The target is Fumarate lyase N-terminal domain-containing protein.

Target sequence: MISRYTLPRMGKIWKEDEKLRLWLKIEILVCQAWAELGEIPQEAVKKIERNAAFDINRIKKIEEKVKHDLIAFLTSVTEHLGSEARYIHLGLTSSDVVDTALALQMKMAGEIIIQDLEKLTKVLEKKAREHQGTLMMGRTHGVHAEPISLGLKFGNPLQETEN

Starting minibinder: MRRRRRERAIRALLTRVREEALAMIARGDSDDLSVAFALAFEEAESDSDFSPEDKKRIKKWMQVWYKVIKKLMQ

Here is the predicted structure of the unmutated complex.
């Protein structure tokens, strides 16, 4: 159950388009913060909010030339803008954006892992209660027919078994 | 040389603050974010090697990132 449902949710976090959406969100939030401090005109930020976008196929083509993923992304974003493009990435390094997005991805992945561990714990707790009932029934039947003799019958073919 | 050393010190401070804030993001722990930035502001303000212009730049950068990180964690 948990592994089946975890793979799609976890895989979604690490998809290229989801990463690029996080990068774009960070760039826009930075522009908004500069505007609140009076460093970027509010009208420019509104145009950025409306029009900033990226094209994954365009990014891939640009990256083949520039060999730098964030620069290729920024180029695609600025291709959707007019003069307000000059405010994109203002005061930032590539690491500011990439590392912040990675931290958010790690937080989301950690939340998924914790949620799934909680579900696993509940399943194991339920199985432990069911197993306790089975052991009580097995002890009564085991007086007459023990599964343990089956293991002795095979002579424990070997195995060190630790592990 | 002195200006180059000062720029390196500014970058080191900002990198440390960002890394500390990013660790809080990764853990899902935002309660101490404002305290971490307040301590960083005090460190920058008390550093005699930073010019008044450097301190202004540092404070604006920290204000921007505090706002951004707060919104990302909502």
């Amino acid at each position: 159950m948990i592994s089946r449902y975890t793979l799609p949710r976890m895989g979604k976090i690490w998809k290229e388009d989801e990463k690029l959406r996080l990068w774009l969100k960070i760039e826009i939030l930075v522009c908004q913060a500069w505007a609140e401090l009076g460093e970027i005109p509010q009208e420019a930020v509104k145009k950025i909010e409306r029009n900033a976008a990226f094209d994954i196929n365009r990014i891939k083509k640009i990256e083949e030339k520039v060999k730098h993923d964030l620069i290729a992304f920024l180029t695609s974003v600025t291709e959707h803008l007019g003069s307000e493009a000059r405010y994109i990435h203002l005061g930032l390094t590539s690491s500011d954006v990439v590392d912040t997005a990675l931290a958010l991805q790690m937080k989301m992945a950690g939340e998924i892992i914790i949620q799934d561990l909680e579900k696993l714990t509940k399943v194991l707790e339920k199985k432990a209660r069911e197993h306790q009932g089975t052991l009580m029934m097995g002890r009564t039947h085991g007086v007459h027919a023990e599964p343990i003799s089956l293991g002795l019958k095979f002579g424990n073919p070997l195995q060190e078994t630790e592990n | 040389m002195r200006r180059r050393r000062r720029e390196r010190a500014i970058r080191a401070l900002l990198t440390r603050v960002r890394e500390e804030a990013l660790a809080m993001i990764a853990r899902g722990d935002s309660d101490d974010l404002s305290v971490a930035f307040a301590l960083a502001f005090e460190e920058a303000e008390s550093d005699s090697d930073f010019s008044p212009e450097d301190k202004k730049r540092i404070k604006k950068w920290m204000q921007v990132w505090y706002k951004v990180i707060k919104k990302l964690m909502q």

All structures and binding outcomes here are computed predictions, not measurements.

The first mutant changes binder tryptophan 61 to lysine and valine 64 to tyrosine, and computed binding drops sharply. Both new side chains, on helix 3, hydrogen-bond to the backbone of target Gly91. Val64 rests against target Ala33 and Trp34, whereas Tyr64 leaves Ala33 and reaches Val30 and Leu92. The new hydrogen bonds may not repay placing a charge or extra bulk on this nonpolar surface, though either mutation could be responsible.

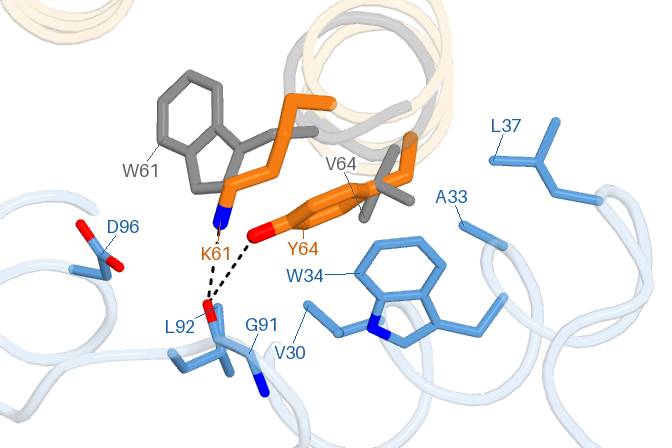
Tryptophan 61 to lysine and valine 64 to tyrosine, with old side chains gray, new ones orange and target residues, including Trp34 and Gly91, blue. Dashes in these pictures mark polar contacts in a single prediction; the text goes by what most predictions agree on, which may be fewer bonds.

Changing alanine 26 to lysine and glycine 28 to methionine leaves the prediction level with the parent, the best design so far. Lys26 settles against target Ala103 and Met106, while Met28 reaches from a loop to target Lys107, Gly110, Glu111 and Ile114. Binder Arg18 and Ile25 lose some contact, perhaps offsetting the wider footprint.

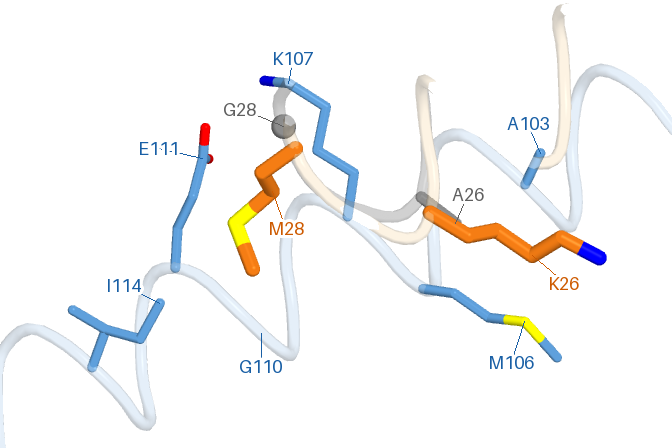
Alanine 26 to lysine and glycine 28 to methionine, near target Met106, Lys107 and Ile114.

With leucine 72 to valine, computed binding holds steady. Leu72 spans target Lys25, Ile26, Leu29 and Leu104, and the shorter valine keeps only Leu104, so the longer reach seems dispensable.

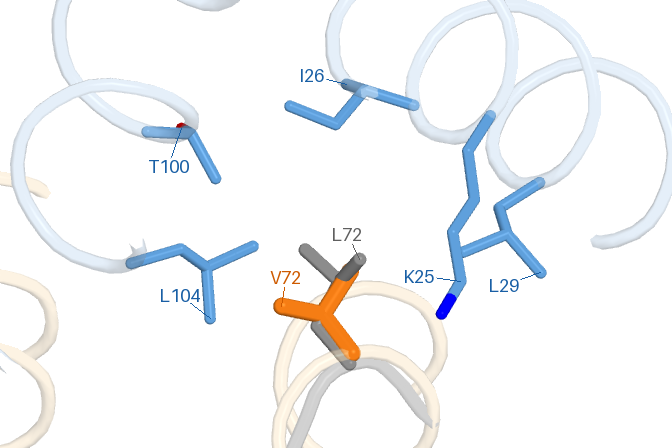
Leucine 72 to valine, with target Lys25, Ile26, Leu29 and Leu104.

Reversing a charge, lysine 60 to glutamate, scores about even with the parent. A salt bridge to target Glu39 gives way to neighboring negative charges, although the side chain still lies against target Trp34 and adds Leu37. The bridge apparently contributes little, or the added packing compensates.

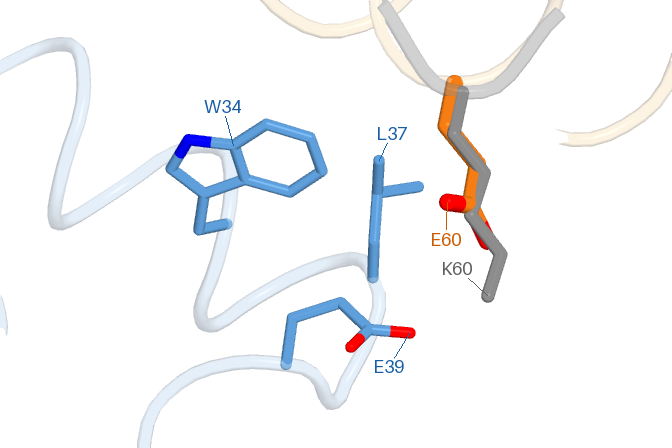
Lysine 60 to glutamate, beside target Trp34, Leu37 and Glu39.

The next mutant pairs isoleucine 25 to asparagine with tryptophan 61 to tyrosine and comes out neither ahead nor behind. Polar Asn25 gives up isoleucine's close fit with target Ala103 and Leu104. Tyr61 meets target Trp34 and Gly91, where tryptophan only grazes Gly91. A loss on helix 1 and a gain on helix 3 may cancel.

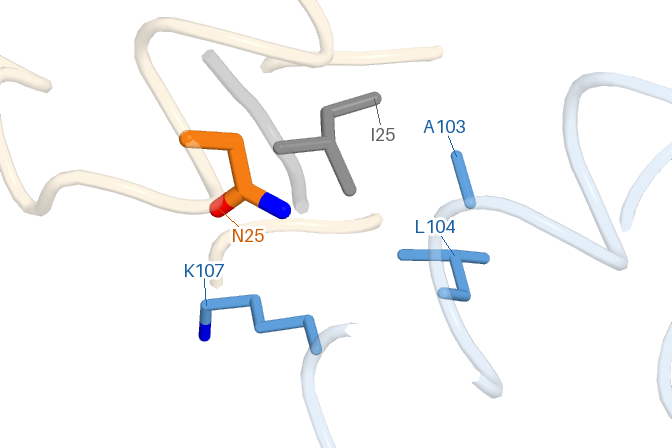
Isoleucine 25 to asparagine, with target Ala103, Leu104 and Lys107.

Combining lysine 60 to leucine with leucine 72 to lysine sends computed binding down. Leu60 trades the salt bridge with target Glu39 for contact with Leu37, and Lys72 retains only target Leu29. Since position 60 tolerates even charge reversal, the likelier cause is a charge at 72 facing a largely hydrophobic patch, but neither mutation is tested alone.

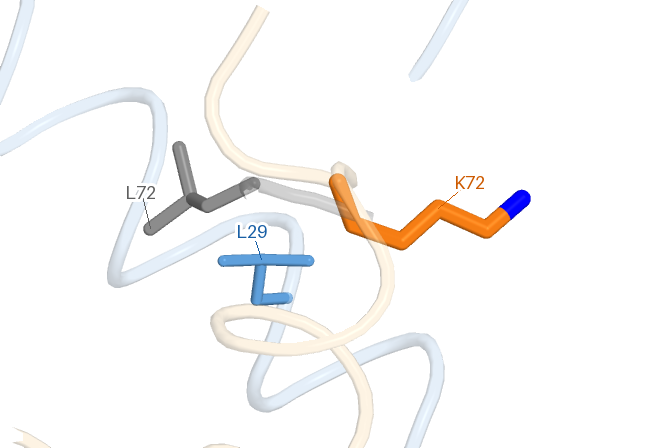
Leucine 72 to lysine near target Leu29, with the old binder overlaid on the new pose.

Changing leucine 72 to isoleucine makes no real difference to the prediction. Ile72 holds target Leu29 and Leu104 while releasing Lys25 and Ile26. As with valine, nonpolar character seems to matter more than exact shape.

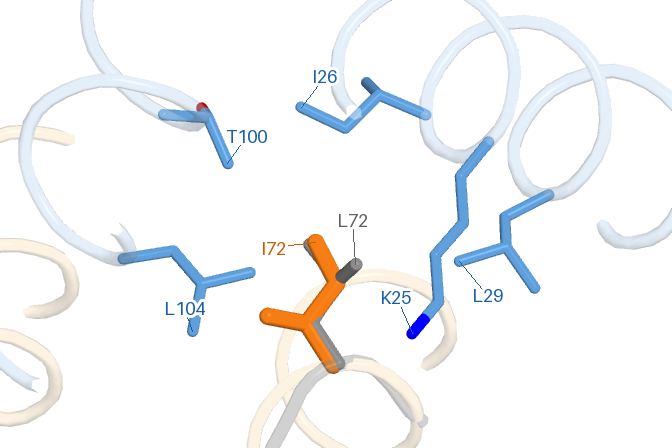
Leucine 72 to isoleucine, among target Lys25, Ile26, Leu29 and Leu104.

On helix 1, leucine 22 to isoleucine scores alongside the parent. Both isomers cover target Asp99, Thr100 and Ala103, suggesting that this site accepts either branching pattern.

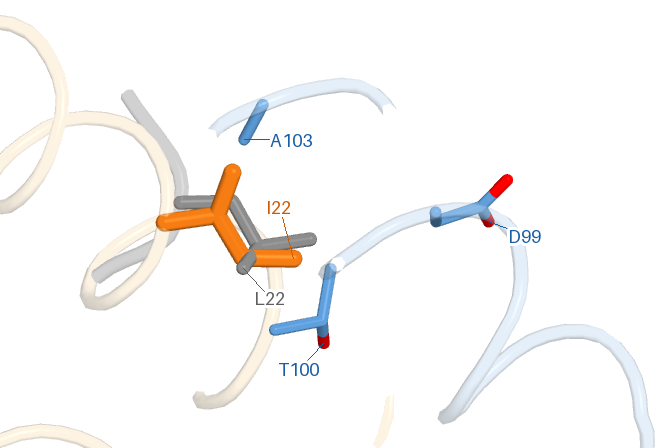
Leucine 22 to isoleucine, facing target Asp99, Thr100 and Ala103.

Mutating lysine 60 to arginine leaves computed binding essentially unchanged. Arginine preserves the contact with target Trp34 and the bridge to Glu39, and it also touches target Leu37 and hydrogen-bonds to its backbone. Added interactions do not necessarily improve a design.

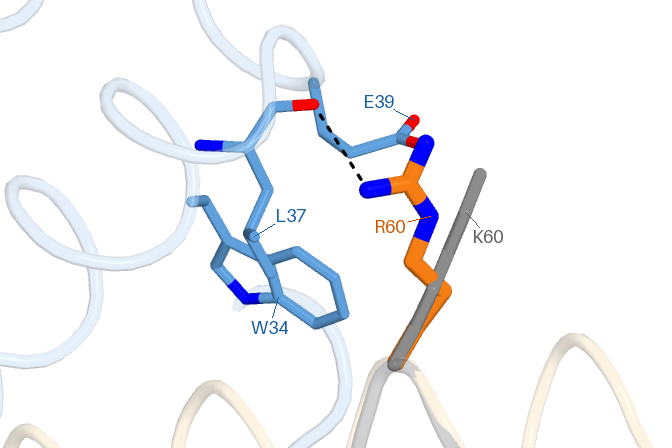
Lysine 60 to arginine, with target Trp34, Leu37 and Glu39.

On helix 2, alanine 40 to glycine comes out ahead in the prediction, and this mutant becomes the parent. Neither residue makes lasting contact with the target. Elsewhere, binder Trp61 closes onto target Trp34 and Gly91, while target Asp99 loses its contacts with binder Arg18 and Leu22 and lies near the like-charged binder Glu19. Removing a methyl group may let the helices settle differently, but these mixed changes do not explain the gain.

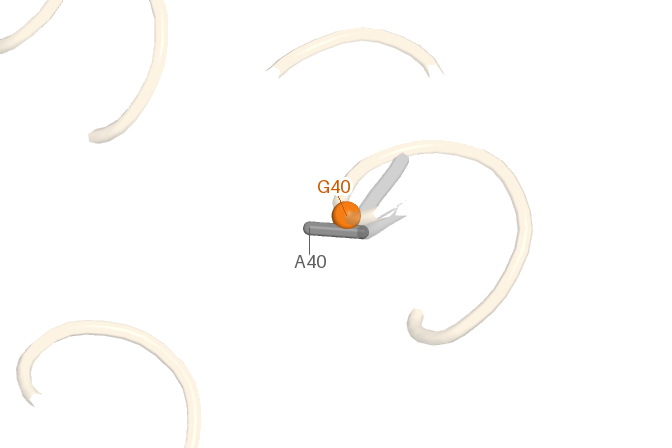
Alanine 40 to glycine, with no target residue near enough to show.

Changing isoleucine 25 to leucine together with tryptophan 61 to leucine raises computed binding, and both mutations are carried forward. In the parent, Ile25 leans on target Lys107, whereas Leu25 sits against nonpolar Ala103 and Leu104. Leu61 keeps target Trp34 and Gly91 but releases Leu92. Binder Arg18 and Leu22 also regain target Asp99. The pair plausibly seats helix 1 better, though the credit cannot be divided.

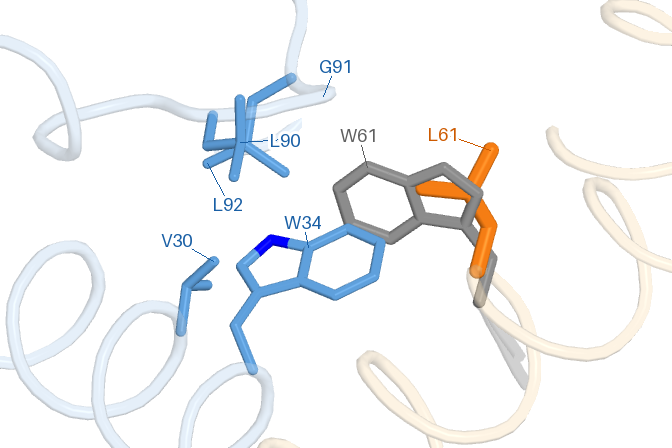
Tryptophan 61 to leucine, near target Trp34, Gly91 and Leu92.

A mutant carrying isoleucine 69 to histidine scores below the new parent. Neither side chain steadily touches the target, and contacts elsewhere are only gained, so the interface offers no explanation. Histidine may support the binder's own fold less well than hydrophobic isoleucine.

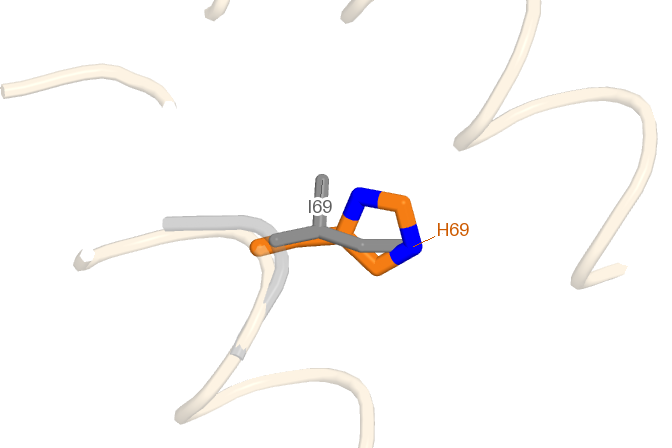
Isoleucine 69 to histidine, with no target residue within drawing range.

For lysine 67 to isoleucine plus methionine 73 to leucine, the prediction is about even. Ile67 stays against target Ala33 and Leu37 but cannot form the salt bridge to Glu36, which binder Lys71 takes up. Position 73 only brushes target Lys107 with either side chain.

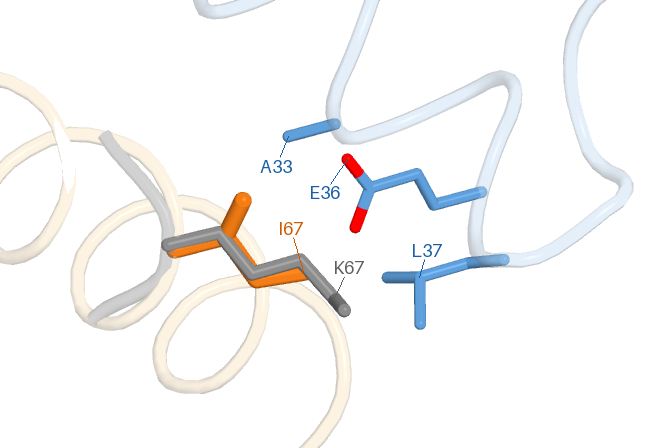
Lysine 67 to isoleucine, beside target Ala33, Glu36 and Leu37.

The single mutation lysine 67 to methionine also ties with the parent. Methionine keeps target Ala33 and Leu37, and this time no new bridge replaces the one to target Glu36. Lysine's hydrocarbon stem may therefore be more useful here than its charge.

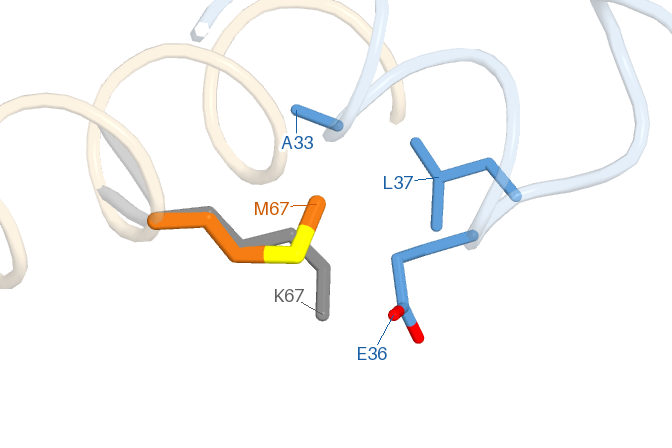
Lysine 67 to methionine, with target Ala33, Glu36 and Leu37.

With leucine 25 to glutamine and leucine 61 to lysine, the mutant falls behind in the prediction. Gln25 leaves target Ala103 and Leu104 and merely skims Lys107, while Lys61 keeps target Trp34 but loses Gly91. Binder Arg18 and Leu22 again part from target Asp99. Polar side chains probably suit these nonpolar patches poorly, although their separate effects are unknown.

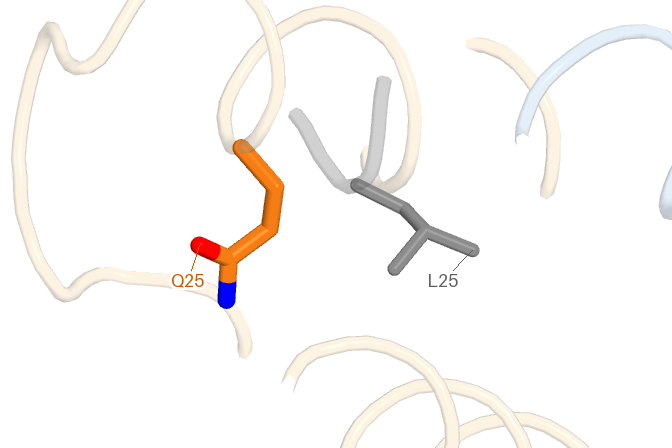
Leucine 25 to glutamine, with the old binder overlaid on the new pose and no target residue close enough to draw.

Computed binding hardly moves on changing arginine 18 to isoleucine. Arg18 forms salt bridges with target Asp96 and Asp99, whereas isoleucine makes only glancing contact with Asp96. Such bridges may yield little net benefit because charged groups must shed water to pair.

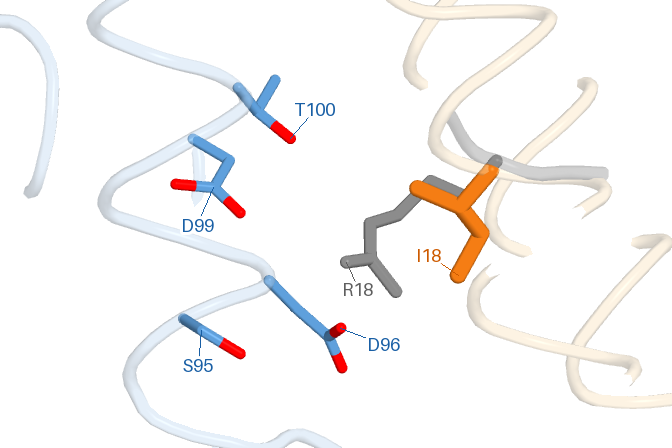
Arginine 18 to isoleucine, facing target Asp96 and Asp99.

Changing lysine 60 to glutamine scores level with the parent. Glutamine stays on target Trp34 and replaces the salt bridge to Glu39 with a hydrogen bond, again suggesting that position 60 needs no particular charge.

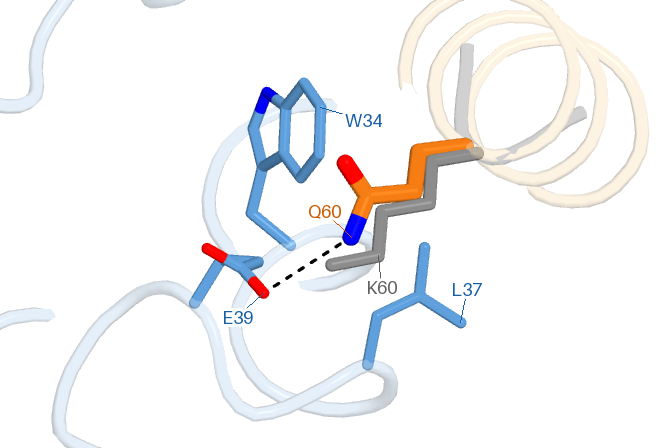
Lysine 60 to glutamine, near target Trp34, Leu37 and Glu39.

The best design overall combines alanine 40 to glycine, isoleucine 25 to leucine and tryptophan 61 to leucine. It comes out far ahead of the start in predicted binding, with a confidently modelled interface.

Final sequence: MRRRRRERAIRALLTRVREEALAMLARGDSDDLSVAFALGFEEAESDSDFSPEDKKRIKKLMQVWYKVIKKLMQ

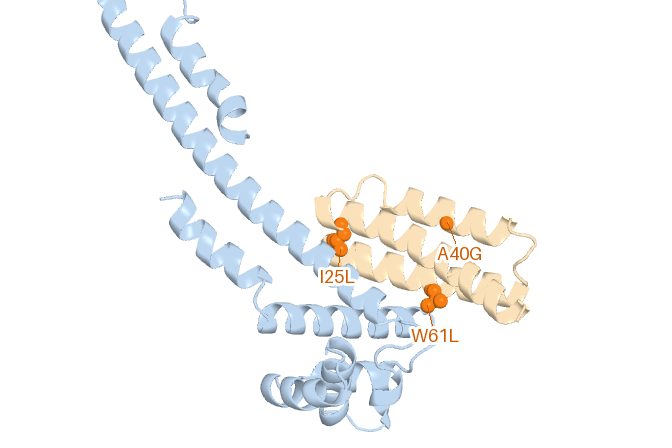
The final complex, with the target pale blue, the binder pale orange and the side chains changed from the start as orange spheres.

The predictions favor a binder that presents a largely nonpolar face along helices 1 and 3. On helix 1, leucine or isoleucine at 22 covers target Asp99, Thr100 and Ala103, and Leu25 covers target Ala103 and Leu104. On helix 3, Leu61, favored together with Leu25, meets target Trp34 and Gly91, while position 72 accepts leucine, isoleucine or valine. Binder Val64, Trp65 and Val68 fill out the contact with target Ile26, Leu29, Val30, Trp34 and Leu92, though none is tested alone. Away from the interface, the predictions prefer glycine to alanine at binder position 40 and isoleucine to histidine at 69.

The salt bridges from binder positions 18, 60 and 67 each appear replaceable. Position 60 accepts lysine, arginine, glutamate or glutamine, all of which touch target Trp34, and 67 can be nonpolar. On the evidence of paired mutations, the changes to avoid are lysine at 61 or 72, tyrosine at 64 and glutamine at 25, which bring charge, bulk or polarity to the target's hydrophobic patches.